# An antibody Fv against a TfoX/Sxy family protein

The binder covered a surface of strands and loops, with a little helix, on a TfoX/Sxy family protein from Rhodobacterales. All structures and changes in binding described here were predicted by computation, not measured.

Target sequence: MSLSDGDIAFAVDLFADLGALTTRKMFGGMCLYHDGTVFALQSSDGRLYLKTKDPIGLFDSQTDQFHNMPYYAVPEDLLDDPDAACAAARTALMALA

Starting design: VH: QVQLVQSGAEVKKPGASVKVSCKASGYSESDSDIQWVRQAPGQGLEWMGEILELEPFTEYTENFKDRVTMTRDTSTSTVYMELSSLRSEDTAVYYCARVYDKESPRISGGVWGQGTLVTVSS VL: DIQMTQSPSSLSASVGDRVTITCGASENEYISINWYQQKPGKAPKLLIYGNYKLLDGVPSRFSGSGSGTDFTLTISSLQPEDFATYYCQNFASPRLTFGQGTKVEIK

The predicted pose of the binder on its target:
Amino acid sequence: MSLSDGDIAFAVDLFADLGALTTRKMFGGMCLYHDGTVFALQSSDGRLYLKTKDPIGLFDSQTDQFHNMPYYAVPEDLLDDPDAACAAARTALMALA
Amino acid sequence: QVQLVQSGAEVKKPGASVKVSCKASGYSESDSDIQWVRQAPGQGLEWMGEILELEPFTEYTENFKDRVTMTRDTSTSTVYMELSSLRSEDTAVYYCARVYDKESPRISGGVWGQGTLVTVSS
Amino acid sequence: DIQMTQSPSSLSASVGDRVTITCGASENEYISINWYQQKPGKAPKLLIYGNYKLLDGVPSRFSGSGSGTDFTLTISSLQPEDFATYYCQNFASPRLTFGQGTKVEIK
Repeated sequence: MSLSDGDIAFAVDLFADLGALTTRKMFGGMCLYHDGTVFALQSSDGRLYLKTKDPIGLFDSQTDQFHNMPYYAVPEDLLDDPDAACAAARTALMALA
Repeated sequence: QVQLVQSGAEVKKPGASVKVSCKASGYSESDSDIQWVRQAPGQGLEWMGEILELEPFTEYTENFKDRVTMTRDTSTSTVYMELSSLRSEDTAVYYCARVYDKESPRISGGVWGQGTLVTVSS
Repeated sequence: DIQMTQSPSSLSASVGDRVTITCGASENEYISINWYQQKPGKAPKLLIYGNYKLLDGVPSRFSGSGSGTDFTLTISSLQPEDFATYYCQNFASPRLTFGQGTKVEIK
């Protein structure tokens, strides 16, 4: 199972306004980096997760965790709102620092 | 300071197997994503594969996938790389190294083991 | 897999020279690379990640640049301790392939 070109384009477009975006394929999917720091994961089925220790604080809800890793699913309503998705990513990146 | 300490040099005959250990020493770094890289005499670096910290996910280069197995013993903070069906061209120094991502601020940089020489000769 | 083509394979330079090493990737979207230094008989040492981010403790004379498929490691004023072999490594595919290396020798 591997990501489609459409899945990859969706993920990159969603977070494009962060700038300095790079990717690495791994976990059968893809990790996303901002300025060399990992902040997100796209699983092989195309689902997006943000790296956080506090998904409730970040999303105002408990979302699905990717396996036992500190990656939590991006809520559906953020997936069509790039400004909100990038704001959540920036918050997660600041907490990782 | 975190260090990766590898097992000692090995001399093997063709057809045998070798299992190299890579033990993390120091605080908070016992479970990191580990890559394995080898270097034949006078040659460049060759990436062999990676084992992840928290899941049994491994990724191997196509050339090695049928002969290499990477495992982790979390109780001893040790990763192992086993290479089977050894050939003379497998003679190399084998390195374990932490896969660097910026999220681990306690590490002052990438960490590599000291290397393990494996010599395969008749 | 991403192939990394490193150039030159070797070069001779004097202390104080500006040295430039290039690395080309076979693909061109959102690629990042790492740069390593290796001295004889030693393990490689990570210098740069994310194309241009220096690790703590790496001298500021080292810099990385590039985007798309073309990446450059620059040493602005070569020092005696910089004579070594340098490698780029792709950090974009599941298989983190290395360039073939560039040996920097004293002239």

Binder residues carry H: for the heavy chain or L: for the light chain, and target residues have no prefix. Numbering is sequential along each chain. The starting design was the first running best.

## Trial 1: H:Asp101→Leu, L:Tyr30→Asn, L:Ala92→Asp, L:Pro94→Tyr

H:Asp101 grazed Val38, while L:Tyr30 lay against Val12, Leu21 and Thr22 and paired backbones with Thr23. L:Ala92 paired backbones with Lys25, and L:Pro94 touched Lys25 and hydrogen-bonded to Arg24 through its backbone.

Predicted affinity fell far below the running best, and no reliable pose emerged. Losing an aromatic ring and a loop-stiffening proline may both have mattered.

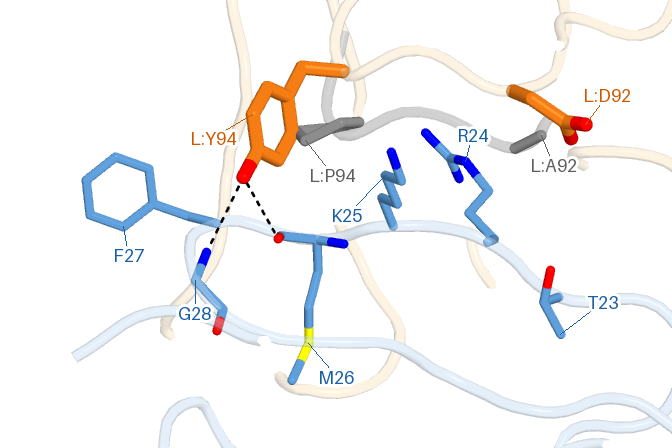
L:Pro94→Tyr and L:Ala92→Asp near Arg24 and Lys25, with old side chains gray, new ones orange and target residues blue. In every panel, a dashed line is a polar contact in that particular model; only those that persist from model to model count as bonds in the text.

## Trial 2: H:Glu55→Tyr, H:Phe57→Trp, L:Tyr49→Phe, L:Leu96→Ser

H:Glu55 touched His67 and hydrogen-bonded to the Asn68 backbone. H:Phe57 contacted Phe27 and His67, L:Tyr49 met Gly36, and L:Leu96 flanked Arg24.

With these changes, the binder was expected to bind much worse, and its placement was uncertain. Larger rings may have crowded His67, or serine left Arg24 poorly supported.

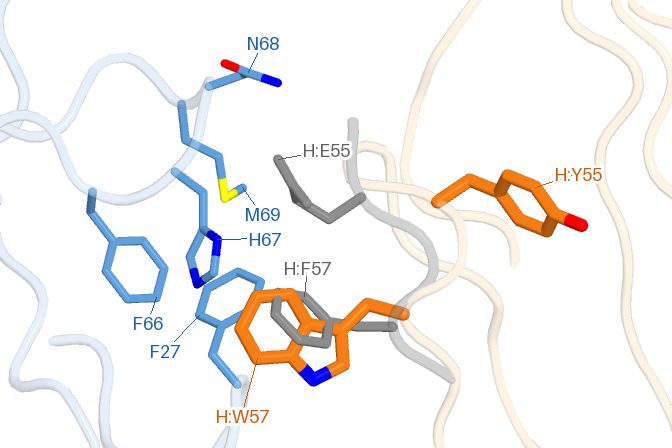
H:Glu55→Tyr and H:Phe57→Trp near Phe27 and His67, overlaid on the earlier pose.

## Trial 3: L:Tyr30→Phe, L:Ser32→Asn, L:Ser93→Ala, L:Pro94→Leu

These positions lined one target strand: L:Tyr30 and L:Ser32 touched Thr22, and the backbones of L:Ser93 and L:Pro94 hydrogen-bonded to Arg24.

Next to the running best, the variant was predicted to bind far worse, with no dependable pose. Backbone bonds depend on loop shape, which replacing proline could have disturbed.

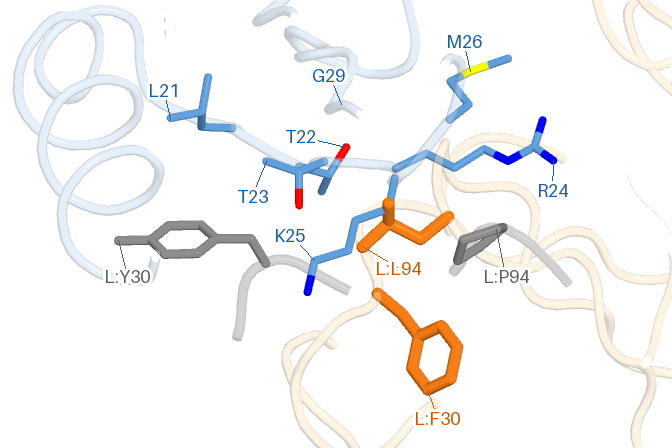
L:Tyr30→Phe and L:Pro94→Leu along Leu21 to Met26, overlaid on the earlier pose.

## Trial 4: H:Lys102→Asn, L:Ile31→Thr, L:Lys53→Ala, L:Leu96→Glu

H:Lys102 rested on Thr37, L:Ile31 brushed Thr22, L:Lys53 formed a salt bridge with Asp35, and L:Leu96 bordered Arg24.

Together, the changes severely impaired modelled binding and left the contacts unresolved. Alanine could not keep the salt bridge, one possible cost among several.

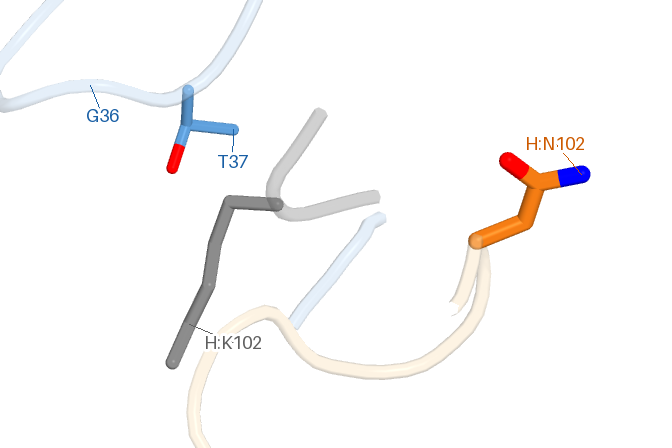
H:Lys102→Asn near Gly36 and Thr37, overlaid on the earlier pose.

## Trial 5: H:Asp101→Lys, L:Ser32→Thr, L:Tyr52→Val, L:Phe91→Trp

H:Asp101 lightly touched Val38, L:Ser32 met Thr22, L:Tyr52 hydrogen-bonded to Asp35, and L:Phe91 packed against Arg24 and Tyr33.

Computed affinity dropped sharply from the running best, without a trustworthy pose. Valine offered Asp35 no side-chain hydrogen bond, and tryptophan may have been too bulky.

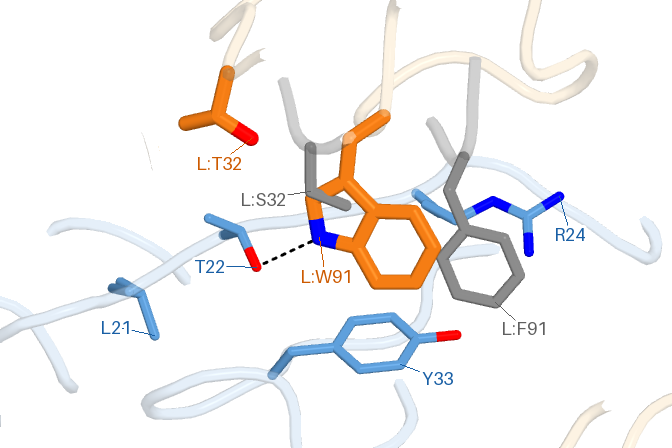
L:Phe91→Trp and L:Ser32→Thr near Thr22, Arg24 and Tyr33.

## Trial 6: H:Lys102→Val, L:Tyr30→Gly, L:Asn51→Ala, L:Phe91→Tyr

H:Lys102 contacted Thr37, L:Tyr30 covered Val12, Leu21 and Thr22, L:Asn51 skimmed Thr22, and L:Phe91 adjoined Arg24 and Tyr33.

Once these changes were made, much worse binding was predicted, with no settled arrangement. Glycine removed the ring from a largely nonpolar patch, though its share of the loss was unknown.

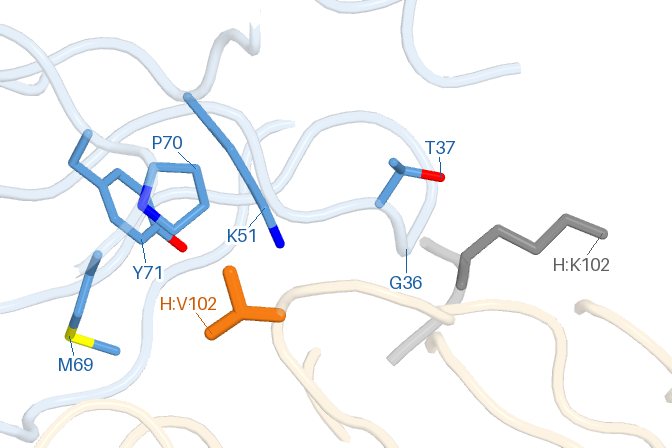
H:Lys102→Val near Thr37 and Lys51, overlaid on the earlier pose.

## Trial 7: H:Leu52→Phe, L:Tyr30→Asp, L:Ser93→Ile, L:Leu96→Lys

H:Leu52 touched Phe27 and L:Tyr30 covered the Val12 patch. Arg24 met both the L:Ser93 backbone and L:Leu96.

Compared with the running best, modelled binding was far weaker and the pose unreliable. Aspartate beside nonpolar residues and lysine beside arginine were both plausible mismatches.

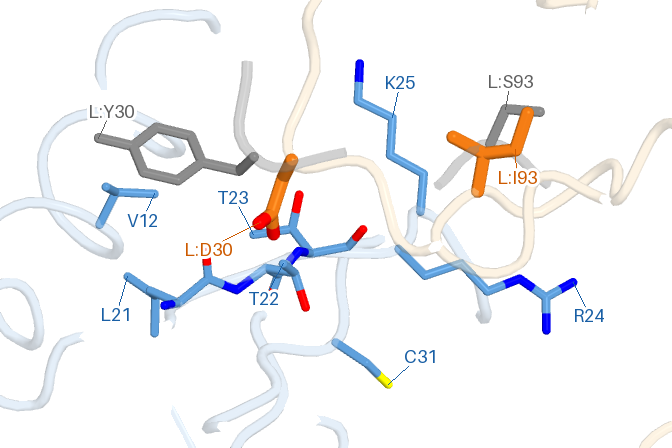
L:Tyr30→Asp and L:Ser93→Ile near Val12, Leu21 and Arg24, overlaid on the earlier pose.

## Trial 8: L:Ser32→Met, L:Tyr49→Leu, L:Tyr52→Arg, L:Phe91→Arg

The original residues met, in order, Thr22, Gly36, Asp35, and the pair Arg24 and Tyr33.

Introducing these changes greatly weakened predicted binding, and no contacts could be assigned. L:Arg91 may have put a positive charge too close to Arg24.

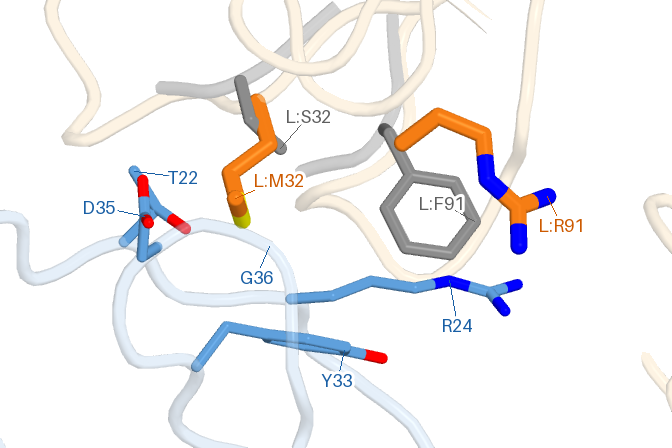
L:Phe91→Arg and L:Ser32→Met near Thr22, Arg24 and Tyr33, overlaid on the earlier pose.

## Trial 9: L:Phe91→Leu

This single change replaced the ring lying against Arg24 and Tyr33 with a smaller, branched side chain.

Predicted affinity decreased steeply relative to the running best, and no credible pose remained. Nonpolar character was evidently insufficient; a flat aromatic face probably suited the arginine and tyrosine better.

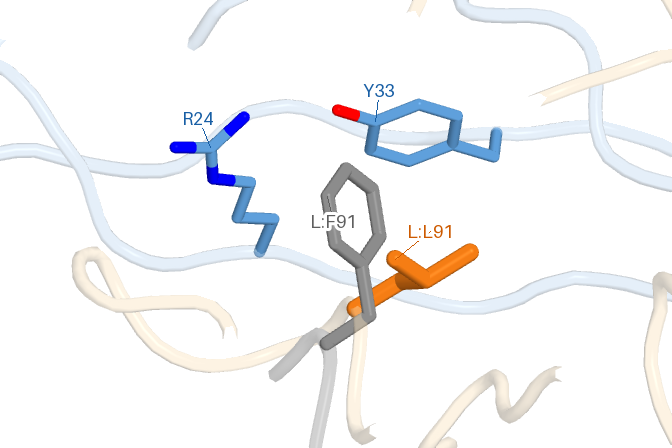
L:Phe91→Leu beside Arg24 and Tyr33.

## Trial 10: H:Ser32→Phe, H:Leu54→Phe, H:Glu55→Leu, H:Phe57→Met

H:Ser32 had no lasting target contact, and H:Leu54 touched Met69. H:Glu55 engaged His67 and Asn68, while H:Phe57 met Phe27 and His67.

With these changes, the binder was expected to bind better, and it became the running best. H:Phe54 kept Met69 and H:Met57 kept only Phe27. H:Phe32 and H:Leu55 made no steady contact, and H:Lys102 lost Thr37. A ring may have suited methionine, but the contacts did not explain the gain.

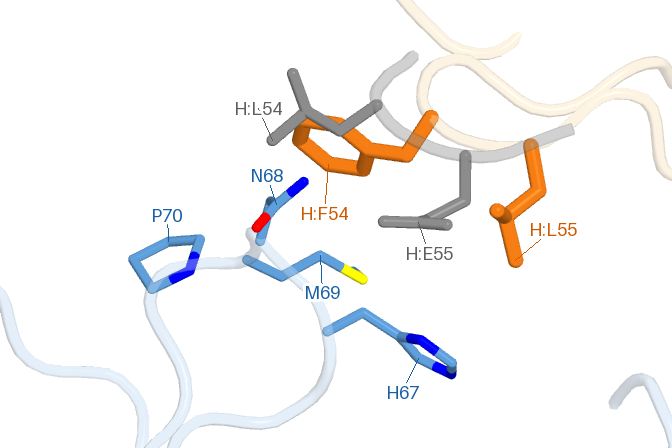
H:Leu54→Phe and H:Glu55→Leu near His67, Asn68 and Met69.

## Trial 11: L:Phe91→Tyr

One hydroxyl was added to the ring that packed against Arg24 and Tyr33.

Beside the running best, this variant was computed to bind far worse. Both contacts persisted, so they did not account for the loss. The hydroxyl may have lacked room or a hydrogen-bond partner. Together with the leucine result, this suggested a close fit to phenylalanine.

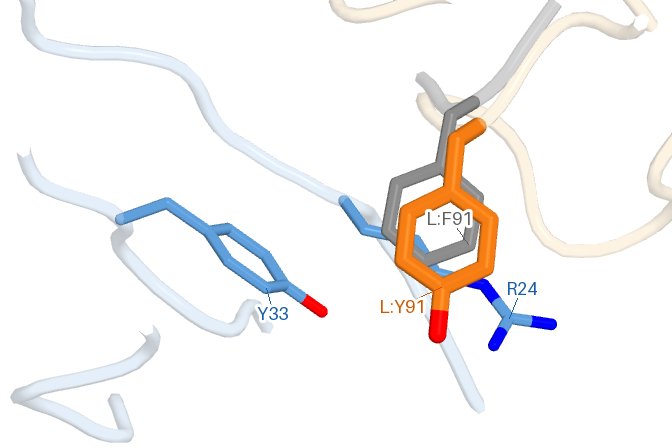
L:Phe91→Tyr beside Arg24 and Tyr33.

## Trial 12: H:Ser104→Lys, H:Ile107→Val, L:Tyr52→Arg, L:Ala92→Tyr

Neither heavy-chain residue held a steady target contact. L:Tyr52 touched and hydrogen-bonded to Asp35, and L:Ala92 paired backbones with Lys25.

These changes improved predicted binding and were carried forward. L:Arg52 formed a salt bridge with Asp35, and L:Tyr92 kept the backbone pairing while adding a hydrogen bond to Lys25. The heavy-chain replacements still made no steady contact. Either new bond could have helped, and the loss in trial 8, which also included L:Arg52, probably arose from the accompanying changes.

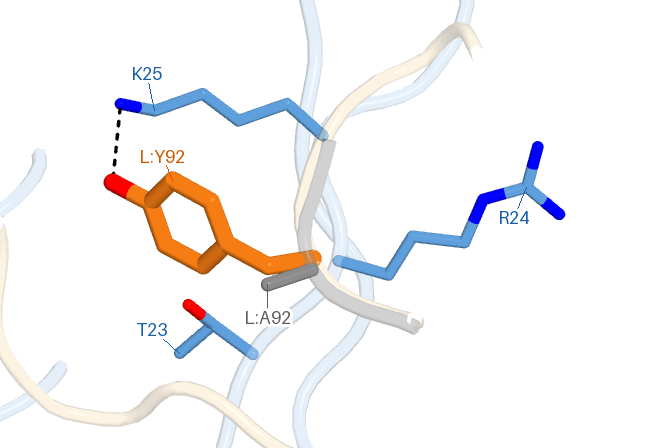
L:Ala92→Tyr near Thr23, Arg24 and Lys25.

## Trial 13: H:Glu53→Phe

H:Glu53, in the second heavy-chain binding loop, had no persistent target contact.

Modelled affinity rose above the running best, and the change was kept. H:Phe53 made no steady contact either, but H:Asp31 now touched Met69, H:Leu52 reached Met26, and H:Tyr100 hydrogen-bonded to the Gly36 backbone, while H:Phe54 lost Met69. The benefit was probably indirect, through resettling of the loops.

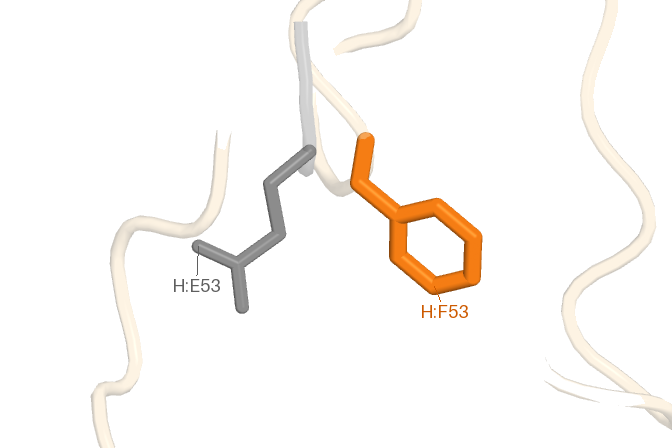
H:Glu53→Phe, with no target residue near enough to be drawn.

## Trial 14: H:Leu52→Phe, H:Leu55→Arg, L:Ser32→Gln, L:Pro94→Arg

H:Leu52 lay against Met26 and Phe27, and H:Leu55 by now touched His67. L:Ser32 met Thr22, and L:Pro94 engaged Arg24 and Lys25.

With these substitutions, binding was expected to be much worse, and the pose was indeterminate. L:Arg94 may have both loosened its loop and repelled the two basic target residues.

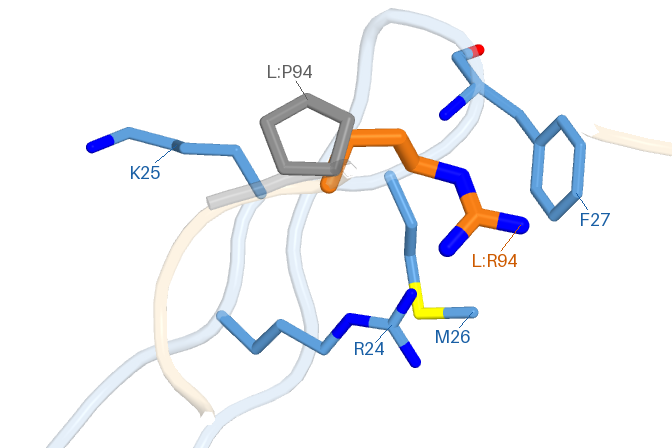
L:Pro94→Arg near Arg24 and Lys25, overlaid on the earlier pose.

## Trial 15: H:Lys102→Val, L:Tyr30→Gly, L:Arg52→Ser, L:Phe91→Trp

H:Lys102 now touched and paired backbones with Val38. L:Tyr30 covered Val12 and Leu21 and bonded to Thr23, L:Arg52 bridged to Asp35, and L:Phe91 met Arg24 and Tyr33.

Against the running best, predicted binding was far poorer, with no convincing pose. Lost packing, a lost salt bridge and an oversized ring could each have contributed.

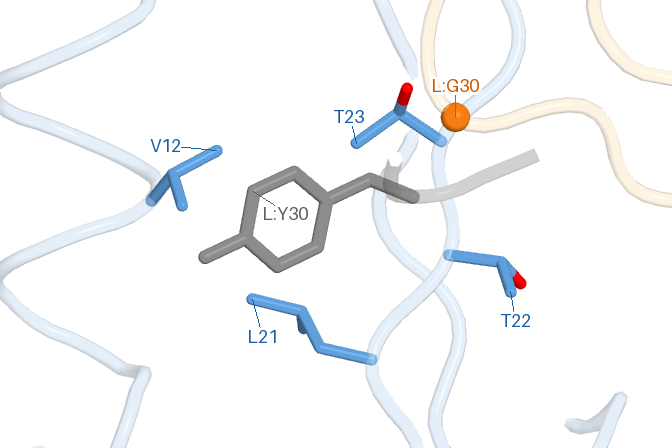
L:Tyr30→Gly near Val12, Leu21 and Thr23, overlaid on the earlier pose.

## The resulting design

The best design combined the changes of trials 10, 12 and 13. It was predicted to bind far better than the start, with a confidently modelled interface.

Final design: VH: QVQLVQSGAEVKKPGASVKVSCKASGYSESDFDIQWVRQAPGQGLEWMGEILFFLPMTEYTENFKDRVTMTRDTSTSTVYMELSSLRSEDTAVYYCARVYDKEKPRVSGGVWGQGTLVTVSS VL: DIQMTQSPSSLSASVGDRVTITCGASENEYISINWYQQKPGKAPKLLIYGNRKLLDGVPSRFSGSGSGTDFTLTISSLQPEDFATYYCQNFYSPRLTFGQGTKVEIK

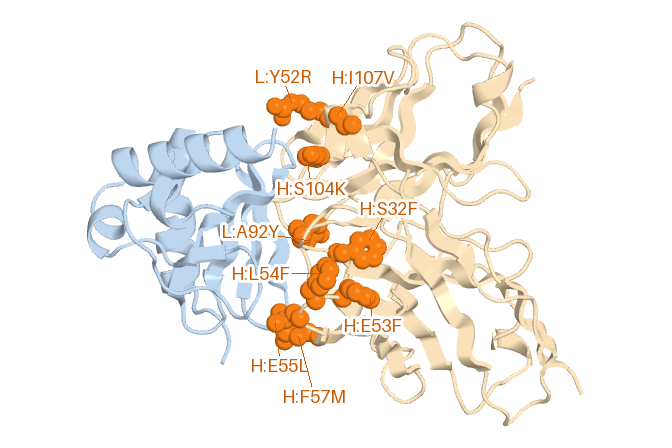
The whole final complex, with the target pale blue, the binder pale orange and the changed side chains as orange spheres.

## What the target wanted

The predictions favored a binder that enclosed Arg24, with a salt bridge from H:Glu50, packing from L:Phe91 and L:Leu96, and backbone bonds from L:Ser93 and L:Pro94. Phenylalanine at L:91 was the clearest requirement, since leucine and tyrosine each caused a large predicted loss alone.

Around this core, the favored design paired backbones with Thr23, Lys25 and Val38 through L:Tyr30, L:Tyr92 and H:Lys102. It offered positive L:Arg52 and L:Lys53 to Asp35, negative H:Asp31 and H:Glu103 to Lys51, and nonpolar H:Leu52 and H:Met57 to Phe27. Phenylalanine was preferred to glutamate at H:53, even without direct contact.

The predictions argued against replacing L:Phe91 and, less certainly, L:Tyr30, L:Ser32, L:Pro94 or L:Leu96, which were only ever changed in groups. Added positive charge beside Arg24 also appeared best avoided.